# Editing a nanobody against a Bacillus DUF3846 protein

Our target, a DUF3846 domain-containing protein from Bacillus: MSETIRLIQIDGKTAYIKEVPNTLESLKDLIGGGYLESFPFGFGFIGLCDEDGLMKELPKNPLGIAGLMIVSKYDSTRHGELGSLTDEDIEQIQSLIVQKGIHFLK

Our starting nanobody: QVQLVESGGGLVQAGGSLRLSCAASGSISSILSIGWYRQAPGKQRELVAVIILRILELYADSVEGRSTISSDNAKNTVYLQLSSLKPEDTAVYYCNATERHRGRLFGFYQYWGQGTQVTVSS

Computed backbone of the complex, before any changes:
């Protein structure tokens, strides 16, 4: 079985906890199939979104990011790879995104 | 290469306010975020506030509602305004800038200033 990672997908004002294979294909699928762009998200977290989201005129979420978005983190033990968010990471991300009106789906 | 110079630290009474400045120079066009961390004695360095992609401001819970991060792009300077200061805010405050590591989708290179001491007396 492919190794999975736990991450957050943001769709508009709703955040989802997802477990997906740790592959580029899975990450692309979570953002709607386009090419990925990455950016720092604070606290050592990484944001991922559609590289062409603004050109495609995708709707912006409350963070100002066009289209679907992922929040993840770098795996400090593996160069160039994402690692799973811990429960503590998810709590920290929740506190950051709730400032902008984004809430987890229960 | 990016250089960061902090200023504005000092001794303040509890309930007071302080503005920290971080002037950035060098190859700054590739910078994705600039923000502030702090480290109190015996604690780990923690993020205080950050501006990401020049549009997204995020704050730690401990300062949310009493801090404002802002930028003056003409001066390549980022400010952190802290108000209603508490003794718990006593720490060395560090400016941090982050850029994409070329050749890696998930890698970022970080730059740090030398830090400025903020001391809040009761």

The site centered on the target's strand from L36 to G42, with the helix bearing L96 and Q99 toward one side and loop residues Y74 and L82 toward the other. The binder's CDR2 reached that helix, and its CDR3 reached those loops. Numbering runs sequentially along each chain, without an antibody scheme.

Every structure and binding outcome here was computed, with no experiment behind it. Each candidate was built on the working design, the best so far, and its edits were carried forward only if predicted binding improved.

## V50H + L53V + I55T + L58Y

We began in CDR2, where V50 grazed target G42, L53 touched F39, I55 touched G64, and L58 lay against F41 and L96. Predicted binding trailed far behind the starting design's. No reliable pose emerged, so we could only suspect that the edits had disrupted a hydrophobic fit.

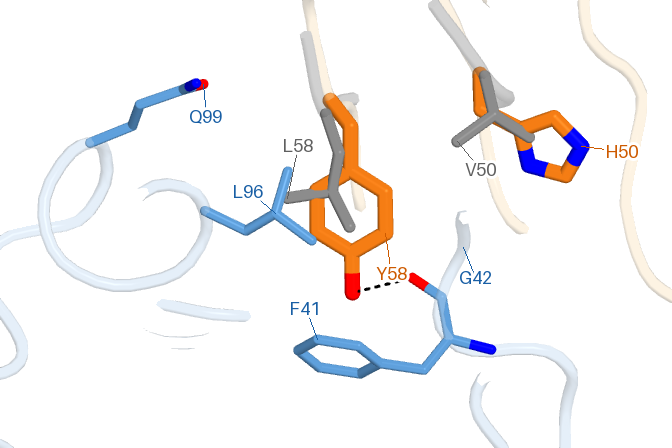
L58Y and V50H near target F41, G42 and L96, with old side chains gray, new ones orange and target residues blue. Here and below, any dashes link polar atoms that lie close in one sampled model; some don't hold up in repeat predictions, and the text doesn't count them.

## L105E + F106E

In CDR3, L105 touched target L36 and hydrogen-bonded through its backbone to S38, while F106 met L48, Y74 and L82. Introducing two glutamates brought a decline in predicted binding. E105 made no lasting contact and E106 reached only target G80. Charged side chains probably suited this oily patch poorly.

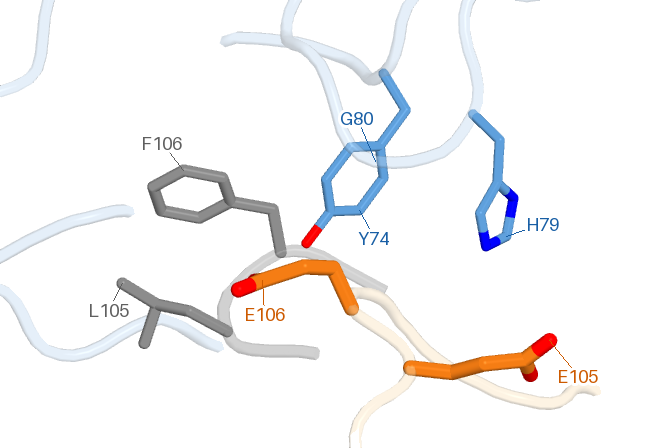
F106E and L105E near target Y74, H79 and G80, with the old binder laid onto the new pose.

## L32E + L56V

Binder L32 rested on target P40, and L56 on F41 and L63. This candidate was modelled to engage less tightly than the working design. E32 still touched P40, but V56 lost F41. A shorter side chain, or a charge beside proline, could have been responsible.

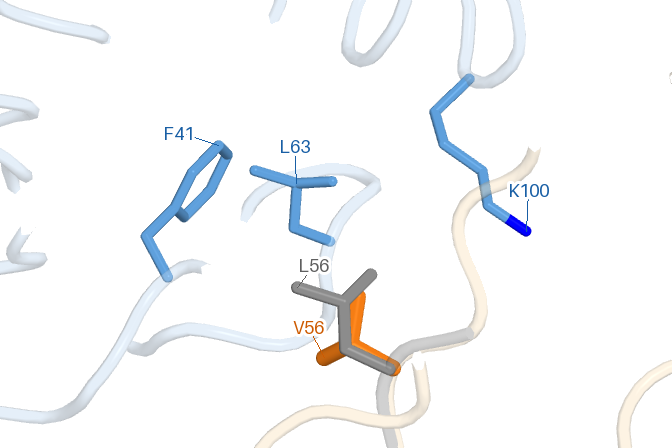
L56V near target F41, L63 and K100.

## I52T + L58Y

Binder I52 spanned target F39, P40 and F41, while L58 bridged F41 and L96. The variant was predicted to bind far worse, and it had no dependable pose. Threonine may have been too polar for those rings, or tyrosine too bulky beside the helix.

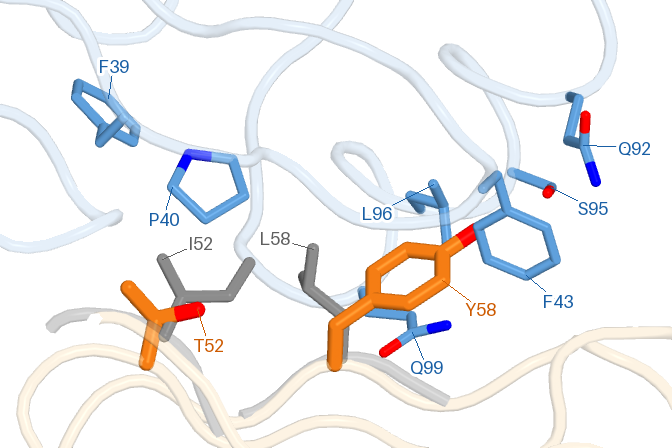
I52T and L58Y near target F39, P40 and L96, with the variant laid onto the earlier design's pose.

## L56N + F106Y

Here the binder gave up L56, on target F41 and L63, and F106, on L48, Y74 and L82. Predicted binding resembled the working design's, so neither edit was kept. N56 hydrogen-bonded to the backbone of target P62 and L63, and Y106 nestled against L27, L48 and L82. New polar bonds may have offset lost packing.

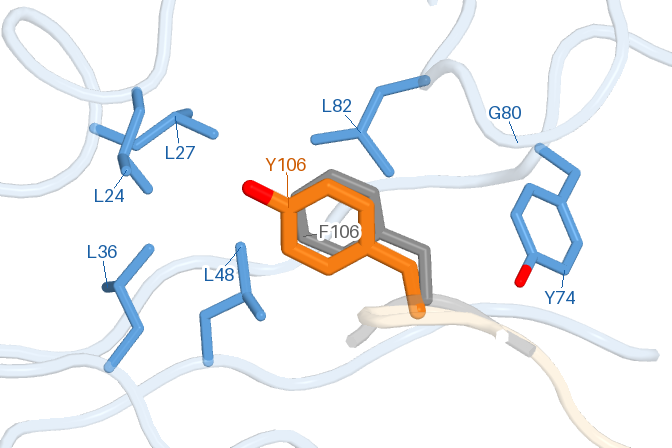
F106Y near target L27, L48, Y74 and L82.

## L32M + L58V

Binder L32 touched target P40, and L58 touched F41 and L96. These two edits produced a large decline in predicted binding, leaving no credible pose. Both were hydrophobic replacements, which suggested that shape mattered too, although neither was tested alone.

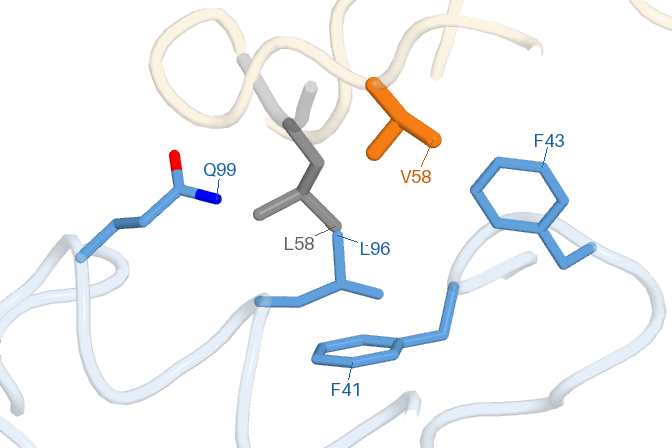
L58V near target F41, F43 and L96.

## L53W + F108Y

Binder L53 met target F39, while F108 covered S38, F39, P40 and I46. The candidate was computed to engage far less tightly. Without a trustworthy pose, crowding by tryptophan and burial of tyrosine's hydroxyl both remained guesses.

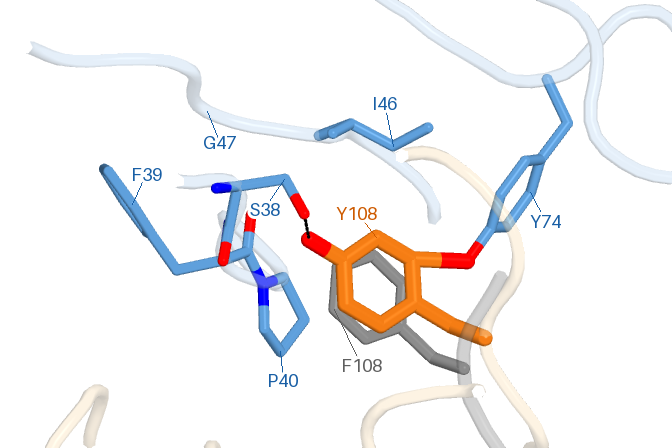
F108Y near target S38, F39, P40 and I46.

## L105N + F106V

We returned to binder L105, on target L36 and S38, and F106, on L48, Y74 and L82. This variant was expected to bind worse. N105 lost steady contact and V106 merely brushed target G80. Valine was hydrophobic, but probably too small to stand in for a ring.

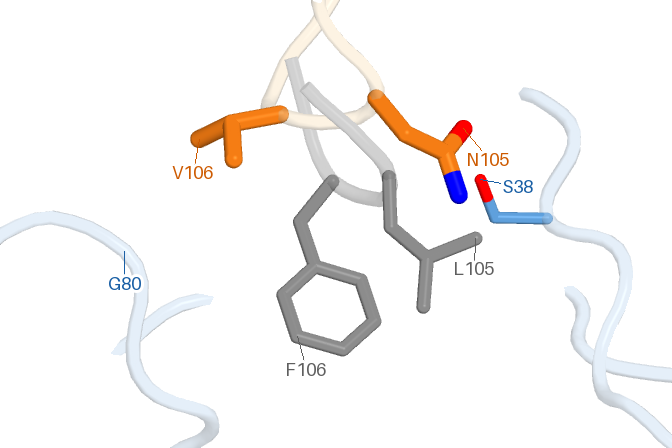
F106V and L105N near target S38 and G80, with the old binder laid onto the new pose.

## L56I + Y59A

Binder L56 touched target F41 and L63, and Y59 bonded to Q99 through its backbone. Predicted binding surpassed the working design's, and both edits went forward. I56 now met target F39, L63 and I65, perhaps fitting that hydrophobic cluster better. A59 kept the backbone bond, which needed no ring.

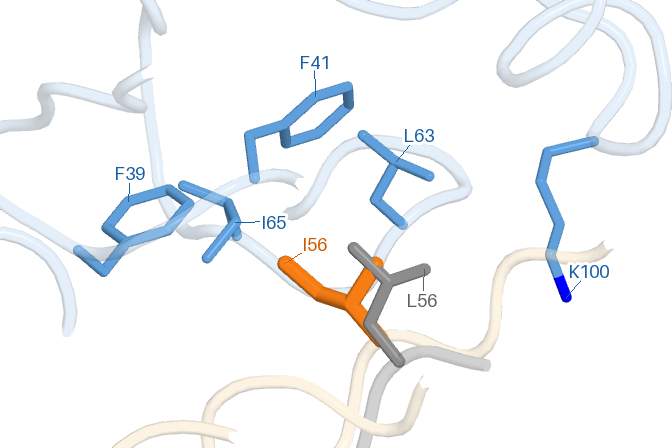
L56I near target F39, F41, L63 and I65.

## A59Y + G103E + L105I + G107E

Binder A59 bonded to target Q99, L105 lay on L36 and S38, and neither glycine made steady contact. Together the edits improved predicted binding and entered the working design. Y59 and I105 preserved their backbone bonds, and E103 stayed clear of the target. E107 packed against target Y74 and hydrogen-bonded to it, a plausible but unisolated source of the gain.

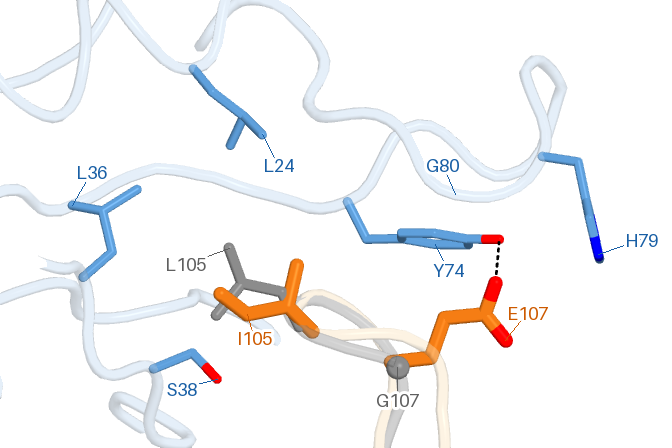
L105I and G107E near target L36, S38 and Y74.

## S33D + F108V

Binder S33 skimmed target P40, and F108 covered S38 through P40 plus I46. This candidate was modelled to hold less tightly. D33 gained hydrogen bonds to the backbone of target F41 and G42, but V108 retained only P40 and I46. The new bonds apparently could not repay the missing ring.

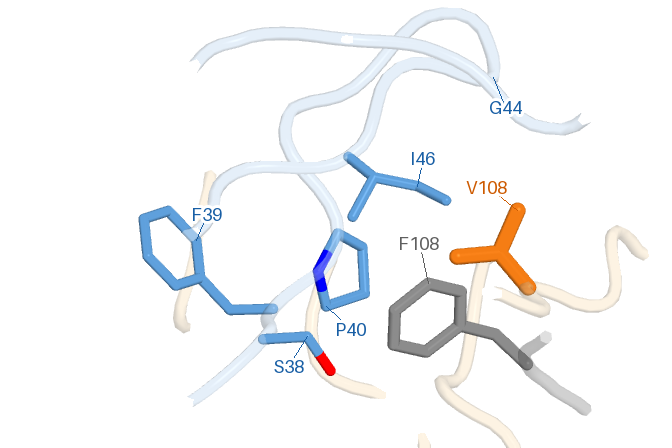
F108V near target S38, F39, P40 and I46.

## I31L + T98K

Binder I31 had no regular target contact, and T98 touched P40. The variant was predicted to bind better and became the working design. L31 remained off the interface, K98 still touched target P40, and binder S33 now settled there too. Such small contact changes hardly explained the gain.

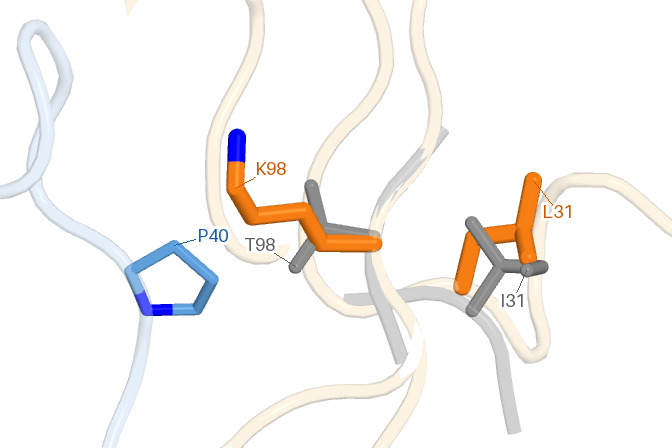
T98K and I31L, with target P40.

## S33G + L58N + Y59I + F106I

Binder S33 touched target P40, L58 met F41 and L96, Y59 bonded to Q99, and F106 met L48, E81 and L82. Predicted binding fell far short of the working design's, with no convincing pose. Weakening two hydrophobic anchors at once was a likely cause.

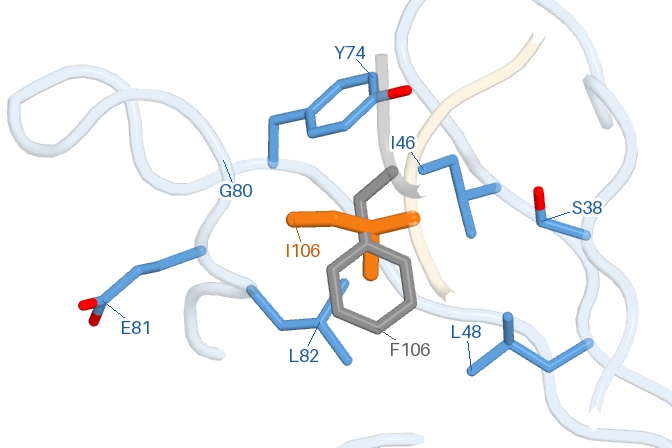
F106I near target L48, E81 and L82.

## L53Y + I55G

Binder L53 rested on target F39, and I55 on G64. Introducing these edits raised predicted binding, so both were kept. Y53 packed against target E37, F39 and I65 and hydrogen-bonded to E37, while G55 lost contact. Tyrosine seemed suited to this mixed surface, offering a ring and a hydroxyl, though glycine may also have helped the loop adjust.

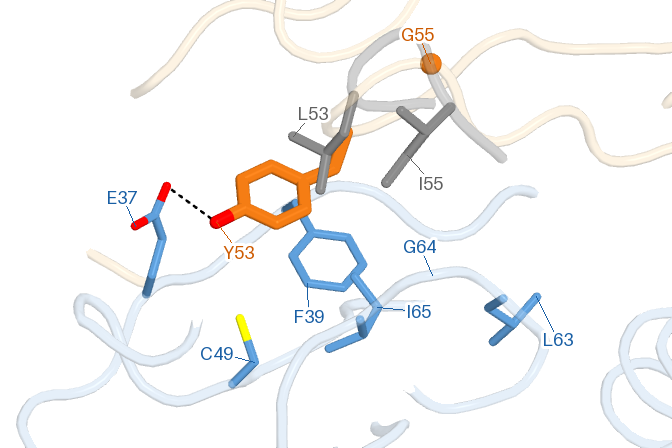
L53Y and I55G near target E37, F39, G64 and I65.

## Y53L + I56L + E99R + I105L

Binder Y53 engaged target E37, F39 and I65, I56 touched L63 and I65, I105 bonded to S38, and E99 had no steady contact. The candidate was computed to engage less tightly. L105 added packing on target L36 and S38, and R99 stayed away. However, L53 kept only F39 and L56 only L63, so losing E37 and I65 probably hurt.

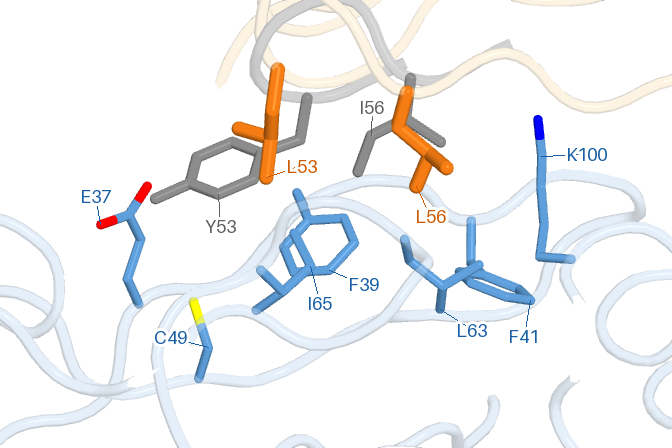
Y53L and I56L near target E37, F39, L63 and I65.

## E99K + Q110E

Neither binder E99 nor Q110 touched the target consistently. The variant was predicted to bind about equally and was set aside. The new residues also stayed off the interface, which may be why changing their charges mattered little.

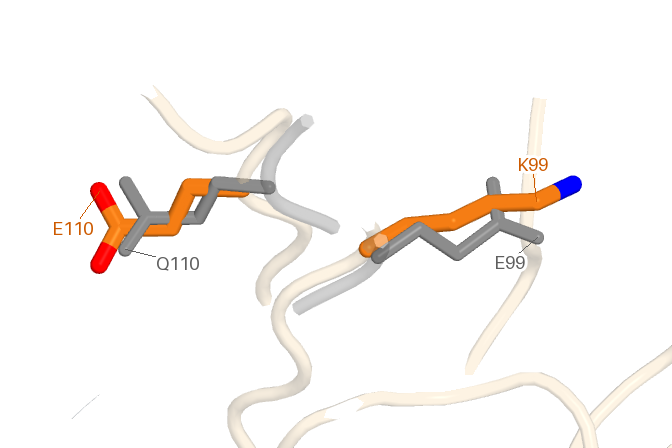
E99K and Q110E, with no target residue close enough to draw.

## R104T + F106Y

Binder R104 touched target H79, and F106 met L27, L48, E81 and L82. Predicted binding matched that of the working design, which stayed in place. T104 touched target G80, and Y106 traded L48 for G80. Once again, either ring seemed acceptable there.

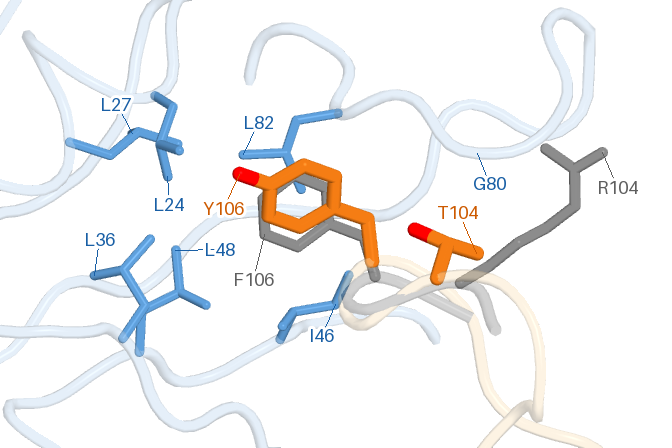
F106Y and R104T near target L27, L48, G80 and L82.

## R54Y + R100Q

Binder R54 lay on target L54, while R100 formed a salt bridge with E37 and hydrogen bonds with S38. These edits brought a decline in predicted binding. Y54 still touched target L54, but Q100 only grazed S38. Losing arginine's charge and reach was the likelier explanation.

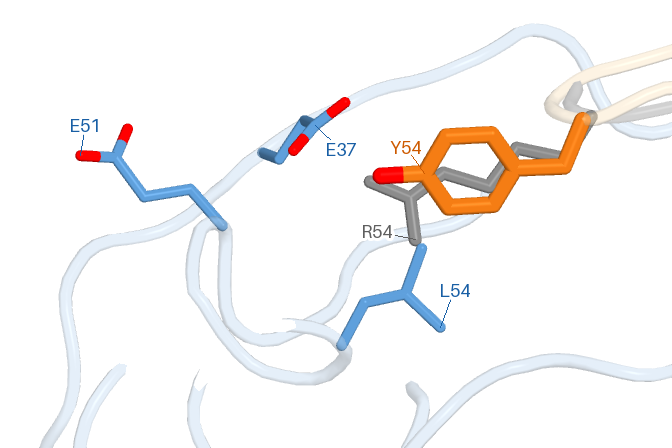
R54Y near target E37, E51 and L54.

## What this target wants

The best design overall carried I31L + L53Y + I55G + L56I + T98K + G103E + L105I + G107E. It had a confidently modelled interface and was predicted to bind far better than the start.

Its sequence: QVQLVESGGGLVQAGGSLRLSCAASGSISSLLSIGWYRQAPGKQRELVAVIIYRGIELYADSVEGRSTISSDNAKNTVYLQLSSLKPEDTAVYYCNAKERHRERIFEFYQYWGQGTQVTVSS

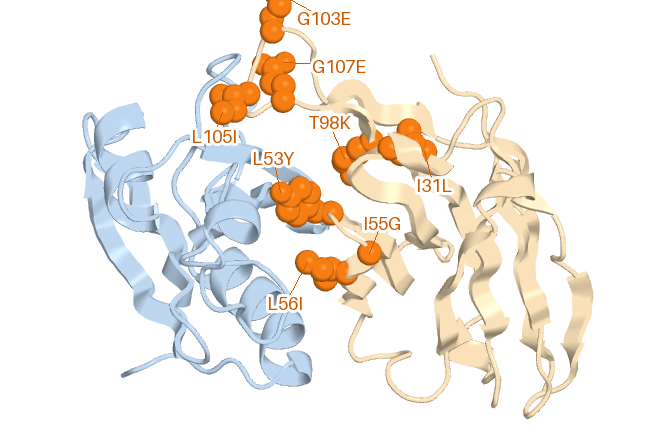
The final complex, with the target pale blue, the binder pale orange and side chains differing from the start as orange spheres.

The predictions favored a hydrophobic center, with binder I52 and F108 over the target's F39 to F41 stretch, L58 between target F41 and L96, and I56 against L63 and I65. Binder position 106 suited phenylalanine or tyrosine near target L27 and L82, and position 105 suited leucine or isoleucine with a backbone bond to S38.

Around that center, they favored polar groups with specific partners: binder Y53 and R100 for target E37, and binder E107 for target Y74. Position 59 contributed its backbone and accepted alanine or tyrosine.

They argued against shrinking the rings at binder positions 106 and 108, putting polar residues at 105, or giving up R100. Every candidate that replaced binder L58 lost a reliable pose. Since edits always came in groups, these position-by-position preferences remained inferences.